# Recognition of a PPOX class oxidoreductase by an antibody Fv

The target was a PPOX class F420-dependent oxidoreductase from Chloroflexota.

Target sequence: MANTSAFAALEAHQYINLATFRKTGAAVPTPVWFALEGDCLYILTIHDSGKVKRIRNNPQVTMVPSDSRGSELAGTPTLSGNATIVPFDKQGPGHRALRAKYGWMYSAFGLIWQVRRLTPVIIEVRP

Starting Fv: VH: QVQLVQSGAEVKKPGSSVKVSCKASGYTFLSHALSWVRQAPGQGLEWIGGISPEAGFSNYNAKFQGRVTITVDKSTTTAYMELSSLRSEDTAVYFCARDNNLYRASVLDVWGQGTTVTVSS VL: DIQMTQSPSSLSASVGDRVTITCKASQSIGTALAWYQQKPGKAPKFLIYAASNLHSGVPDRFSGSGSGTDFTLTISSLQPEDFATYFCQQTYSPEYTFGQGTKLEIK

Predicted structure:
């Protein structure tokens, strides 16, 4: 069954370049893992990261498929969305989707962040 | 084309160690984790563990914890699996495989040709 | 640890038959399941990801379905090159696990 989500073009990719914007309007792209669930896109990050601060000031984001270094894949579209910061929730759709997609690698990052006492949050992106 | 090419067959004595290599080419090495899977003669597949070359950390099946070490050399895009304190039941074909994360799941999408390790006295 | 149980363990069939192989997980894994084909002396070949998505180049006689704990692989019209062993694999938990395999033999 075809994915009818507004973000369907992203589904077969490991990374996106998530662009968040400074107050000046300058784009700050960062390559991130992501997972789709329902009409939303979910990203795991740290509560005090630059992308979280930028999203709190400006919820507009763009997304382009990329490799882990942020090199964008030719012939792929740029998608736009509105991002909100939500608390990390092991029972939430973001955690479940990310865990399913990335398997042990997702779990390993969670353990590393726990050991380093970093607080995770979820970026939820809507069309 | 994406390729994983493994080192040749090994014959080992019980109690020794083996180190199998897996040379990756045709893709951005740091973008994908790499797993090791073994298959004893006439048996199914058993995941040994994996490594994330970018994050530099490994995850192991608990059965092998303490006996296995998985490493990478980023400059040669090569992964290694070392299994120590070998026993006859470690006789198997050892595969490396590239992890990919597609839609809602991980998958091992490209496999090496396999390395036969025989443990006998 | 998530246990994956395949049924049947072996199966004899003729060219042209419809075959169904099942895989049951000991707990819900959503759709985090892959299917592989392995011929004797060869490495496994990736067929299906996320329970139902065919890898590029896999013939459309192969299909996968299921979510949660119960999954199926179906070959709609068996061809001579399909005689092989088939494995399911979950990737939901930190330790990946495979089903024990289903050997598909010519009758």
């Amino acid at each position: 069954m075809a994915n009818t989500s507004a973000f369907a073009a992203l589904e077969a990719h490991q990374y996106i370049n998530l662009a968040t914007f400074r107050k000046t309007g300058a784009a700050v792209p960062t390559p991130v893992w992501f997972a789709l669930e329902g009409d939303c896109l979910y990203i795991l990050t740290i509560h005090d990261s630059g992308k979280v601060k930028r999203i709190r000031n400006n919820p507009q984001v763009t997304m382009v498929p990329s490799d882990s270094r942020g090199s964008e894949l030719a012939g792929t579209p740029t998608l736009s969305g509105n991002a909100t910061i939500v608390p990390f929730d092991k029972q939430g759709p973001g955690h479940r989707a990310l865990r399913a997609k990335y398997g042990w690698m997702y779990s390993a990052f969670g353990l590393i962040w726990q050991v380093r006492r970093l607080t995770p949050v979820i970026i939820e992106v809507r069309p | 084309q994406v390729q994983l090419v493994q080192s040749g067959a090994e014959v080992k004595k019980p109690g020794s160690s083996v180190k199998v290599s897996c040379k990756a080419s045709g893709y951005t090495f740091l973008s994908h984790a790499l797993s090791w899977v073994r298959q004893a003669p006439g048996q199914g597949l058993e995941w040994i563990g994996g490594i994330s070359p970018e994050a530099g950390f490994s995850n192991y099946n608990a059965k092998f914890q303490g006996r296995v070490t998985i490493t990478v050399d980023k400059s040669t895009t090569t992964a290694y699996m070392e299994l120590s304190s070998l026993r006859s039941e470690d006789t198997a074909v050892y595969f490396c495989a590239r992890d990919n994360n597609l839609y809602r799941a991980s998958v091992l999408d490209v496999w090496g040709q396999g390395t036969t390790v025989t443990v006998s006295s | 640890d998530i246990q994956m149980t395949q049924s049947p363990s072996s199966l004899s069939a003729s060219v042209g038959d419809r075959v169904t192989i099942t895989c049951k997980a000991s707990q819900s894994i959503g759709t985090a399941l892959a299917w592989y084909q392995q011929k004797p002396g060869k490495a496994p070949k990736f067929l299906i990801y996320a329970a139902s998505n065919l890898h590029s180049g896999v013939p459309d006689r192969f299909s996968g379905s299921g979510s949660g704990t119960d999954f199926t692989l179906t070959i709609s019209s068996l061809q001579p090159e399909d005689f092989a062993t088939y494995f399911c694999q979950q990737t939901y938990s930190p330790e990946y696990t495979f089903g024990q395999g289903t050997k598909l033999e010519i009758k």

The site on the target combined a hydrophobic helical surface (W104, M105, F109 and I112) with polar loop residues (Q14 and S68) and charged neighbors (E37, R99 and K101). Binder residues are marked VH or VL, and numbering is sequential along each chain. Every structure and every verdict on binding here came from computation, not experiment. Each mutant was compared with the parent sequence, the best design up to that point.

## 1. VL T91->Y

VL T91 only grazed target A100 and G103. Its replacement was computed to be strongly unfavorable, and no reliable complex emerged. Tyrosine probably needed more room than this position offered.

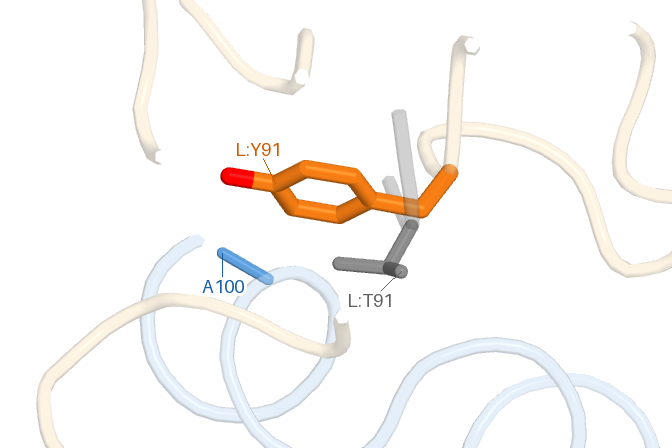
VL T91->Y beside target A100, with the old side chain gray, the new one orange and the target blue. In every panel, a dashed line is a polar contact in that particular model; some don't hold up in repeat predictions, and the text doesn't count them.

## 2. VH E54->D + VH N100->D + VH R104->Y

VH R104 formed a salt bridge with target E37, while VH E54 and N100 brushed target S68 and Q14, respectively. The combination was computed to be highly unfavorable. The model could not place the mutant with confidence. Removing a positive charge near target E37 may have contributed, but that change was not isolated.

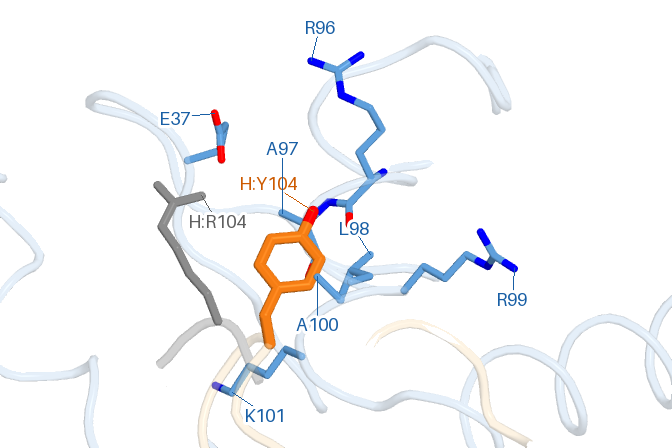
VH R104->Y laid onto the parent's pose, near target E37 and R96 through K101.

## 3. VH L102->I + VH Y103->G + VH A105->S

VH Y103 lay against target E11 and shared a backbone hydrogen bond with it, whereas the other two residues made marginal contacts. This mutant was computed to be unfavorable. Glycine kept the hydrogen bond but lost the packing, isoleucine met target A12, and serine remained peripheral. These contacts did not single out a cause.

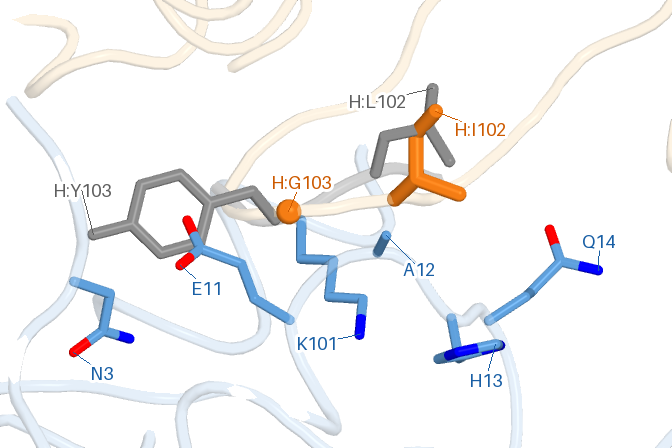
VH Y103->G + VH L102->I near target N3, E11, A12 and Q14.

## 4. VH S31->R + VH F57->E + VH A105->V

VH S31 hydrogen-bonded to target Q14 and S68, VH F57 covered target W104, A108, F109 and I112, and VH A105 skimmed target A100 and K101. Together the replacements were computed to be very unfavorable, leaving no dependable binding geometry. A carboxylate facing a hydrophobic patch was a plausible liability, though the other changes could also have mattered.

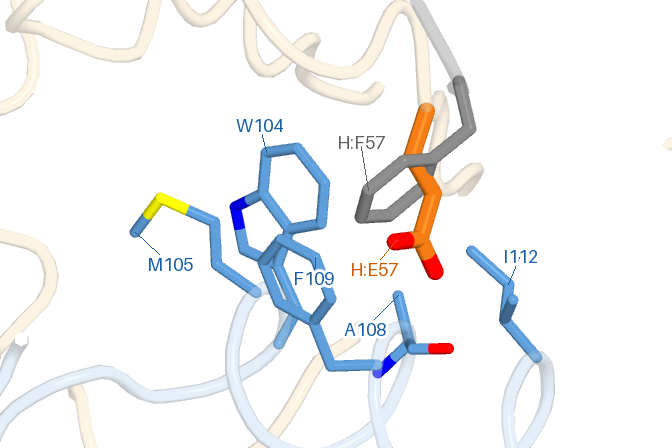
VH F57->E superposed on the parent's pose, near target W104, A108, F109 and I112.

## 5. VH S52->F + VH F57->L + VL G30->Y

VH S52 scarcely reached target W104, VH F57 rested on the hydrophobic patch, and VL G30 had no consistent partner. The set was computed to be favorable and became the parent sequence.

VH F52 packed against target W33, M105 and F109, while VH L57 retained target W104, F109 and I112. VL Y30 hydrogen-bonded to target E37 and lay on target A100. Elsewhere, VL Y96 gained a hydrogen bond to the backbone of target W104, although VH S31, VH S106 and VL Y92 gave up hydrogen bonds. Fuller nonpolar burial and the new VL contacts probably outweighed those losses, but no single replacement could be credited.

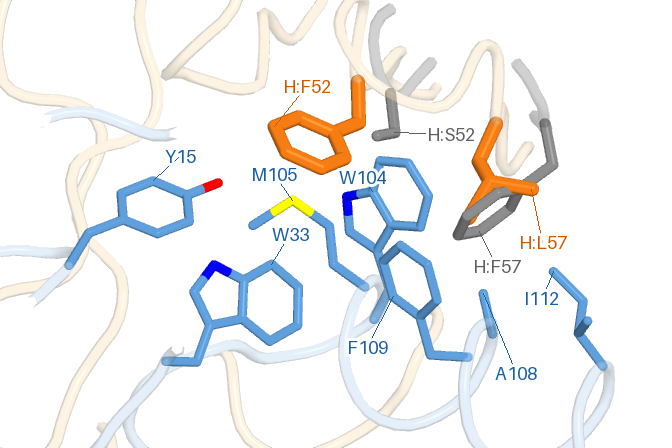
VH F57->L + VH S52->F among target W33, W104, M105, F109 and I112.

## 6. VH G50->V + VH N59->L

Both residues bordered target W104, VH G50 loosely and VH N59 more closely. The pair was computed to be strongly unfavorable, with no credible docked arrangement. Although more hydrophobic, the branched side chains may have crowded the space occupied by the target's indole ring.

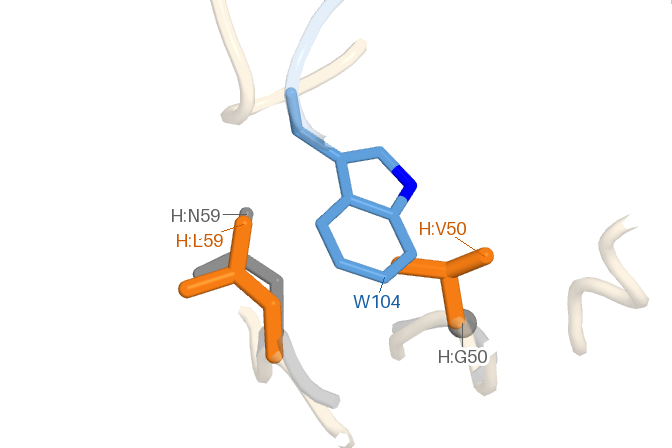
VH N59->L + VH G50->V laid onto the parent's pose beside target W104.

## 7. VH R104->K

The parent's VH R104 was paired with target E37. Lysine was computed to be favorable here and was carried forward. It made a backbone hydrogen bond with target K101, while VH N101 lost its backbone bond to target Q14. This exchange did not clearly explain the gain; a slimmer side chain that kept the positive charge may simply have fitted better.

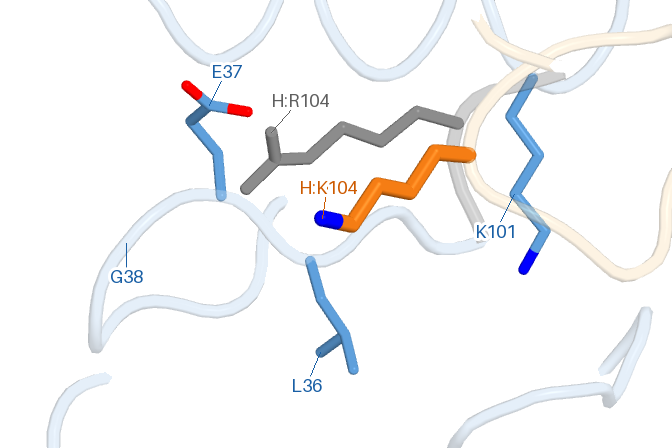
VH R104->K near target L36, E37 and K101.

## 8. VH A105->S

VH A105 made glancing contact with target A100 and K101. Serine was computed to be essentially neutral, so alanine stayed. The new side chain settled against target A100, and VL Y92 reached target R96, but the extra contacts brought no clear predicted benefit.

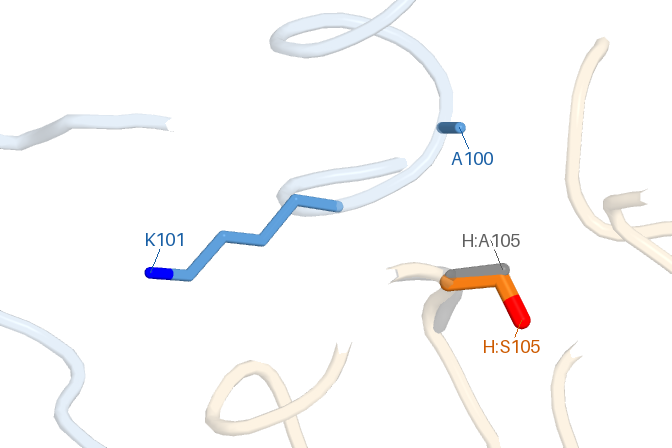
VH A105->S beside target A100 and K101.

## 9. VH L30->D + VH S31->D

VH L30 had no lasting contact, and the backbone of VH S31 hydrogen-bonded to target Q14. Computed to be favorable, both aspartates entered the parent sequence.

VH D31 packed against target Y15 and S68 and hydrogen-bonded to the latter's side chain and backbone. VH D30 just reached target R69. VH N100 and N101 gained hydrogen bonds to target Q14, while VH E54 lost its bond to target S68 and VH L102 its packing on target A12. Carboxylates probably suited a loop offering hydrogen-bond donors and a nearby positive charge, though their contributions were not separated.

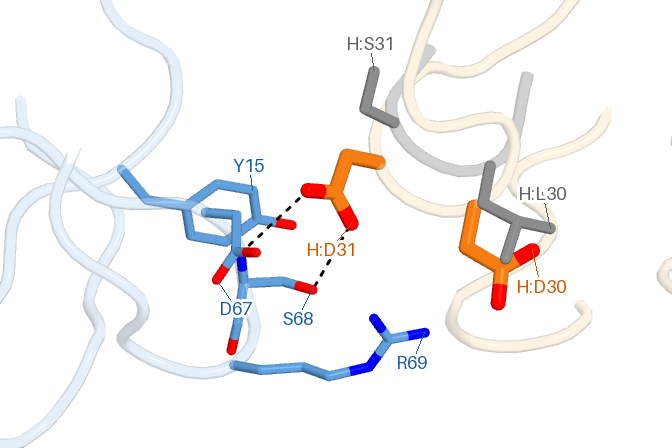
VH S31->D + VH L30->D near target Y15, D67, S68 and R69.

## 10. VH I51->W + VL Y30->S

VH I51 hardly met target W104, whereas VL Y30 engaged target E37, R96 and A100. The effect was computed to be severely unfavorable. Serine held none of tyrosine's contacts, and tryptophan added none. VL A32 and Y92 also lost their packing on target A100, as did VH W47 on target W104. Either the missing phenol or the added bulk could have loosened the fit.

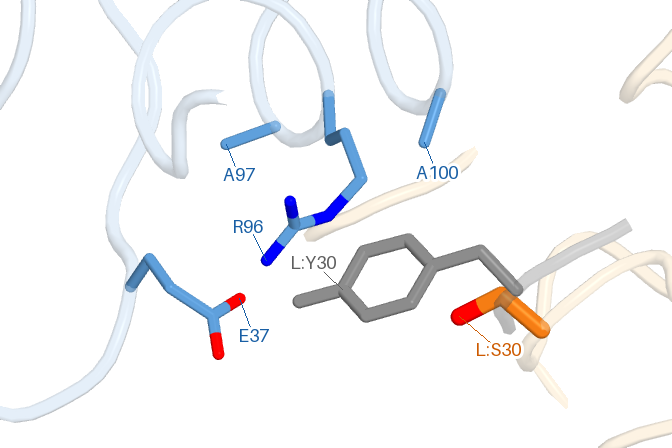
VL Y30->S near target E37, R96, A97 and A100.

## 11. VH G50->F + VL Y30->L + VL Y92->D

VH G50 sat at the edge of target W104. VL Y30 hydrogen-bonded to target E37, VL Y92 engaged target R99, and both tyrosines lay against target A100. This mutant was computed to be highly unfavorable and could not be docked reliably. Crowding at the glycine position and loss of the aromatic rings were both reasonable explanations.

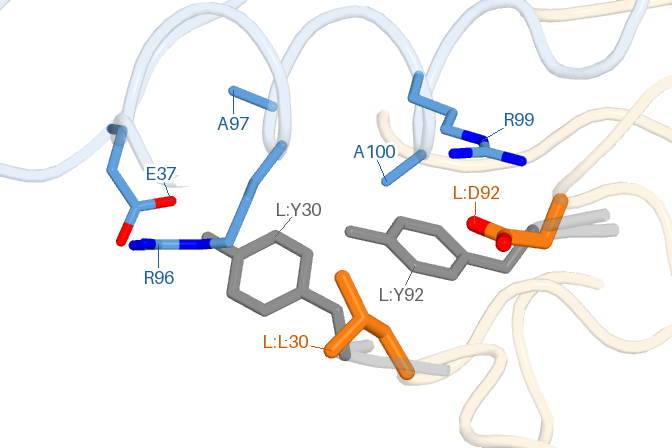
VL Y92->D + VL Y30->L near target E37, R96, R99 and A100.

## 12. VH N101->Q + VH Y103->G + VL P94->A

VH N101 contacted target Q14, K101 and Y102, VH Y103 covered target N3, E11 and L36, and VL P94 brushed target W104 and S107. The changes were computed to make little difference and were not kept. Glutamine preserved asparagine's packing and hydrogen-bonded to target Q14, glycine surrendered most of tyrosine's contacts, and alanine stayed marginal. The ring of VH Y103 therefore seemed dispensable here, unless the other changes compensated.

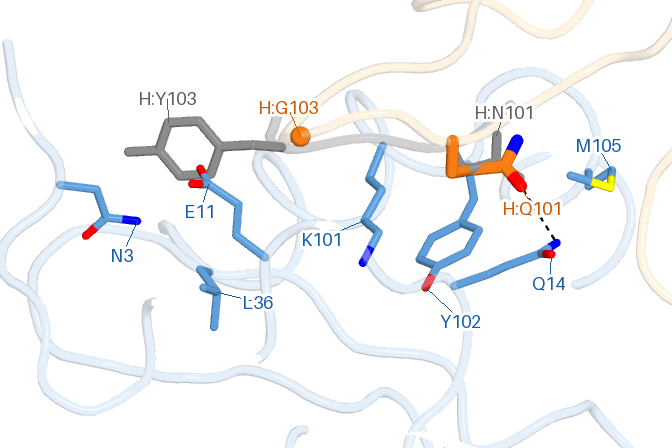
VH N101->Q + VH Y103->G among target N3, E11, Q14, L36, K101 and Y102.

## 13. VH L57->W + VH N101->Q

VH L57 rested on target W104, F109 and I112, and VH N101 bridged target Q14 and K101. Replacing both was computed to be strongly unfavorable. Tryptophan traded target W104 for target A108, VH W47 also lost target W104, and VH F52 and A55 lost target F109. Because glutamine behaved as in mutant 12, suspicion fell on the large indole displacing its neighbors.

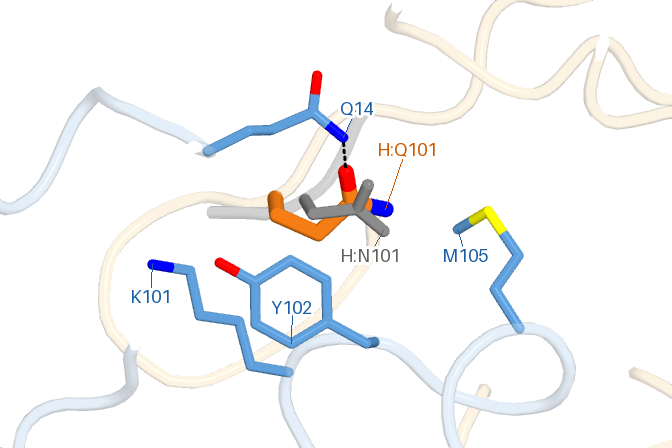
VH N101->Q near target Q14, K101, Y102 and M105.

## 14. VH D31->T + VH S106->A + VL Y30->G

VH D31 hydrogen-bonded to target S68, VH S106 to the backbone of target A100 and K101, and VL Y30 to target E37. The trio was computed to be very unfavorable. Threonine contacted target Q14 and Y15 but lost the bonds to target S68, alanine made only a backbone bond to target K101, and glycine had no steady partner. A new salt bridge between VH D30 and target R69 apparently could not offset these losses.

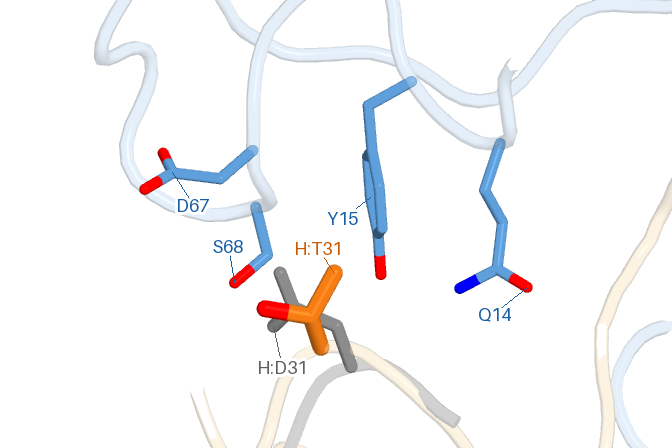
VH D31->T near target Q14, Y15, D67 and S68.

## 15. VH A33->V + VH G50->F + VL Y30->H

VH A33 lay against target M105, VH G50 bordered target W104, and VL Y30 spanned target E37, R96 and A100. These replacements were computed to be sharply unfavorable, and no trustworthy complex resulted. As in mutants 6 and 11, a side chain at VH position 50 may have obstructed target W104, although it was never tested alone.

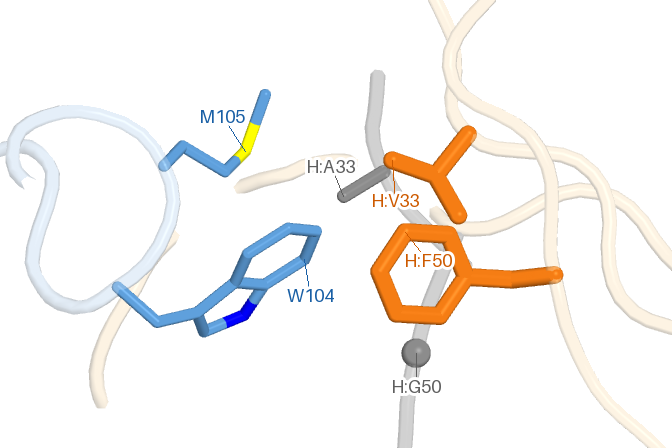
VH A33->V + VH G50->F beside target W104 and M105.

## What the target wanted from a binder

The best design was mutant 9, which carried VH L30->D + VH S31->D + VH S52->F + VH F57->L + VH R104->K + VL G30->Y. It was computed to be far more favorable than the starting Fv, with a confidently predicted interface.

Final Fv: VH: QVQLVQSGAEVKKPGSSVKVSCKASGYTFDDHALSWVRQAPGQGLEWIGGIFPEAGLSNYNAKFQGRVTITVDKSTTTAYMELSSLRSEDTAVYFCARDNNLYKASVLDVWGQGTTVTVSS VL: DIQMTQSPSSLSASVGDRVTITCKASQSIYTALAWYQQKPGKAPKFLIYAASNLHSGVPDRFSGSGSGTDFTLTISSLQPEDFATYFCQQTYSPEYTFGQGTKLEIK

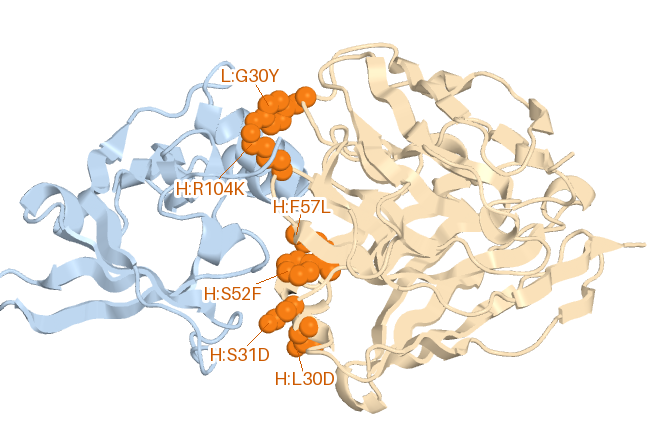
The final complex, with the target pale blue, the binder pale orange and the side chains that differ from the start as orange spheres.

The predictions favored a closely fitted nonpolar surface over target W104, M105, F109 and I112, built from phenylalanine at VH 52 and leucine at VH 57, with support from VH W47 and VL Y96. Around it they favored aspartate at VH 31 facing target S68, amide side chains at VH 100 and 101 beside target Q14, and lysine at VH 104, which formed a salt bridge with target E37 in the final model. Tyrosines at VL 30 and 92 covered target A100, the former also hydrogen-bonding to target E37.

The predictions argued against tyrosine at VL 91. Less directly, since these changes came in combinations, they also disfavored enlarging VH G50, placing glutamate or tryptophan at VH 57, and giving up VL Y30.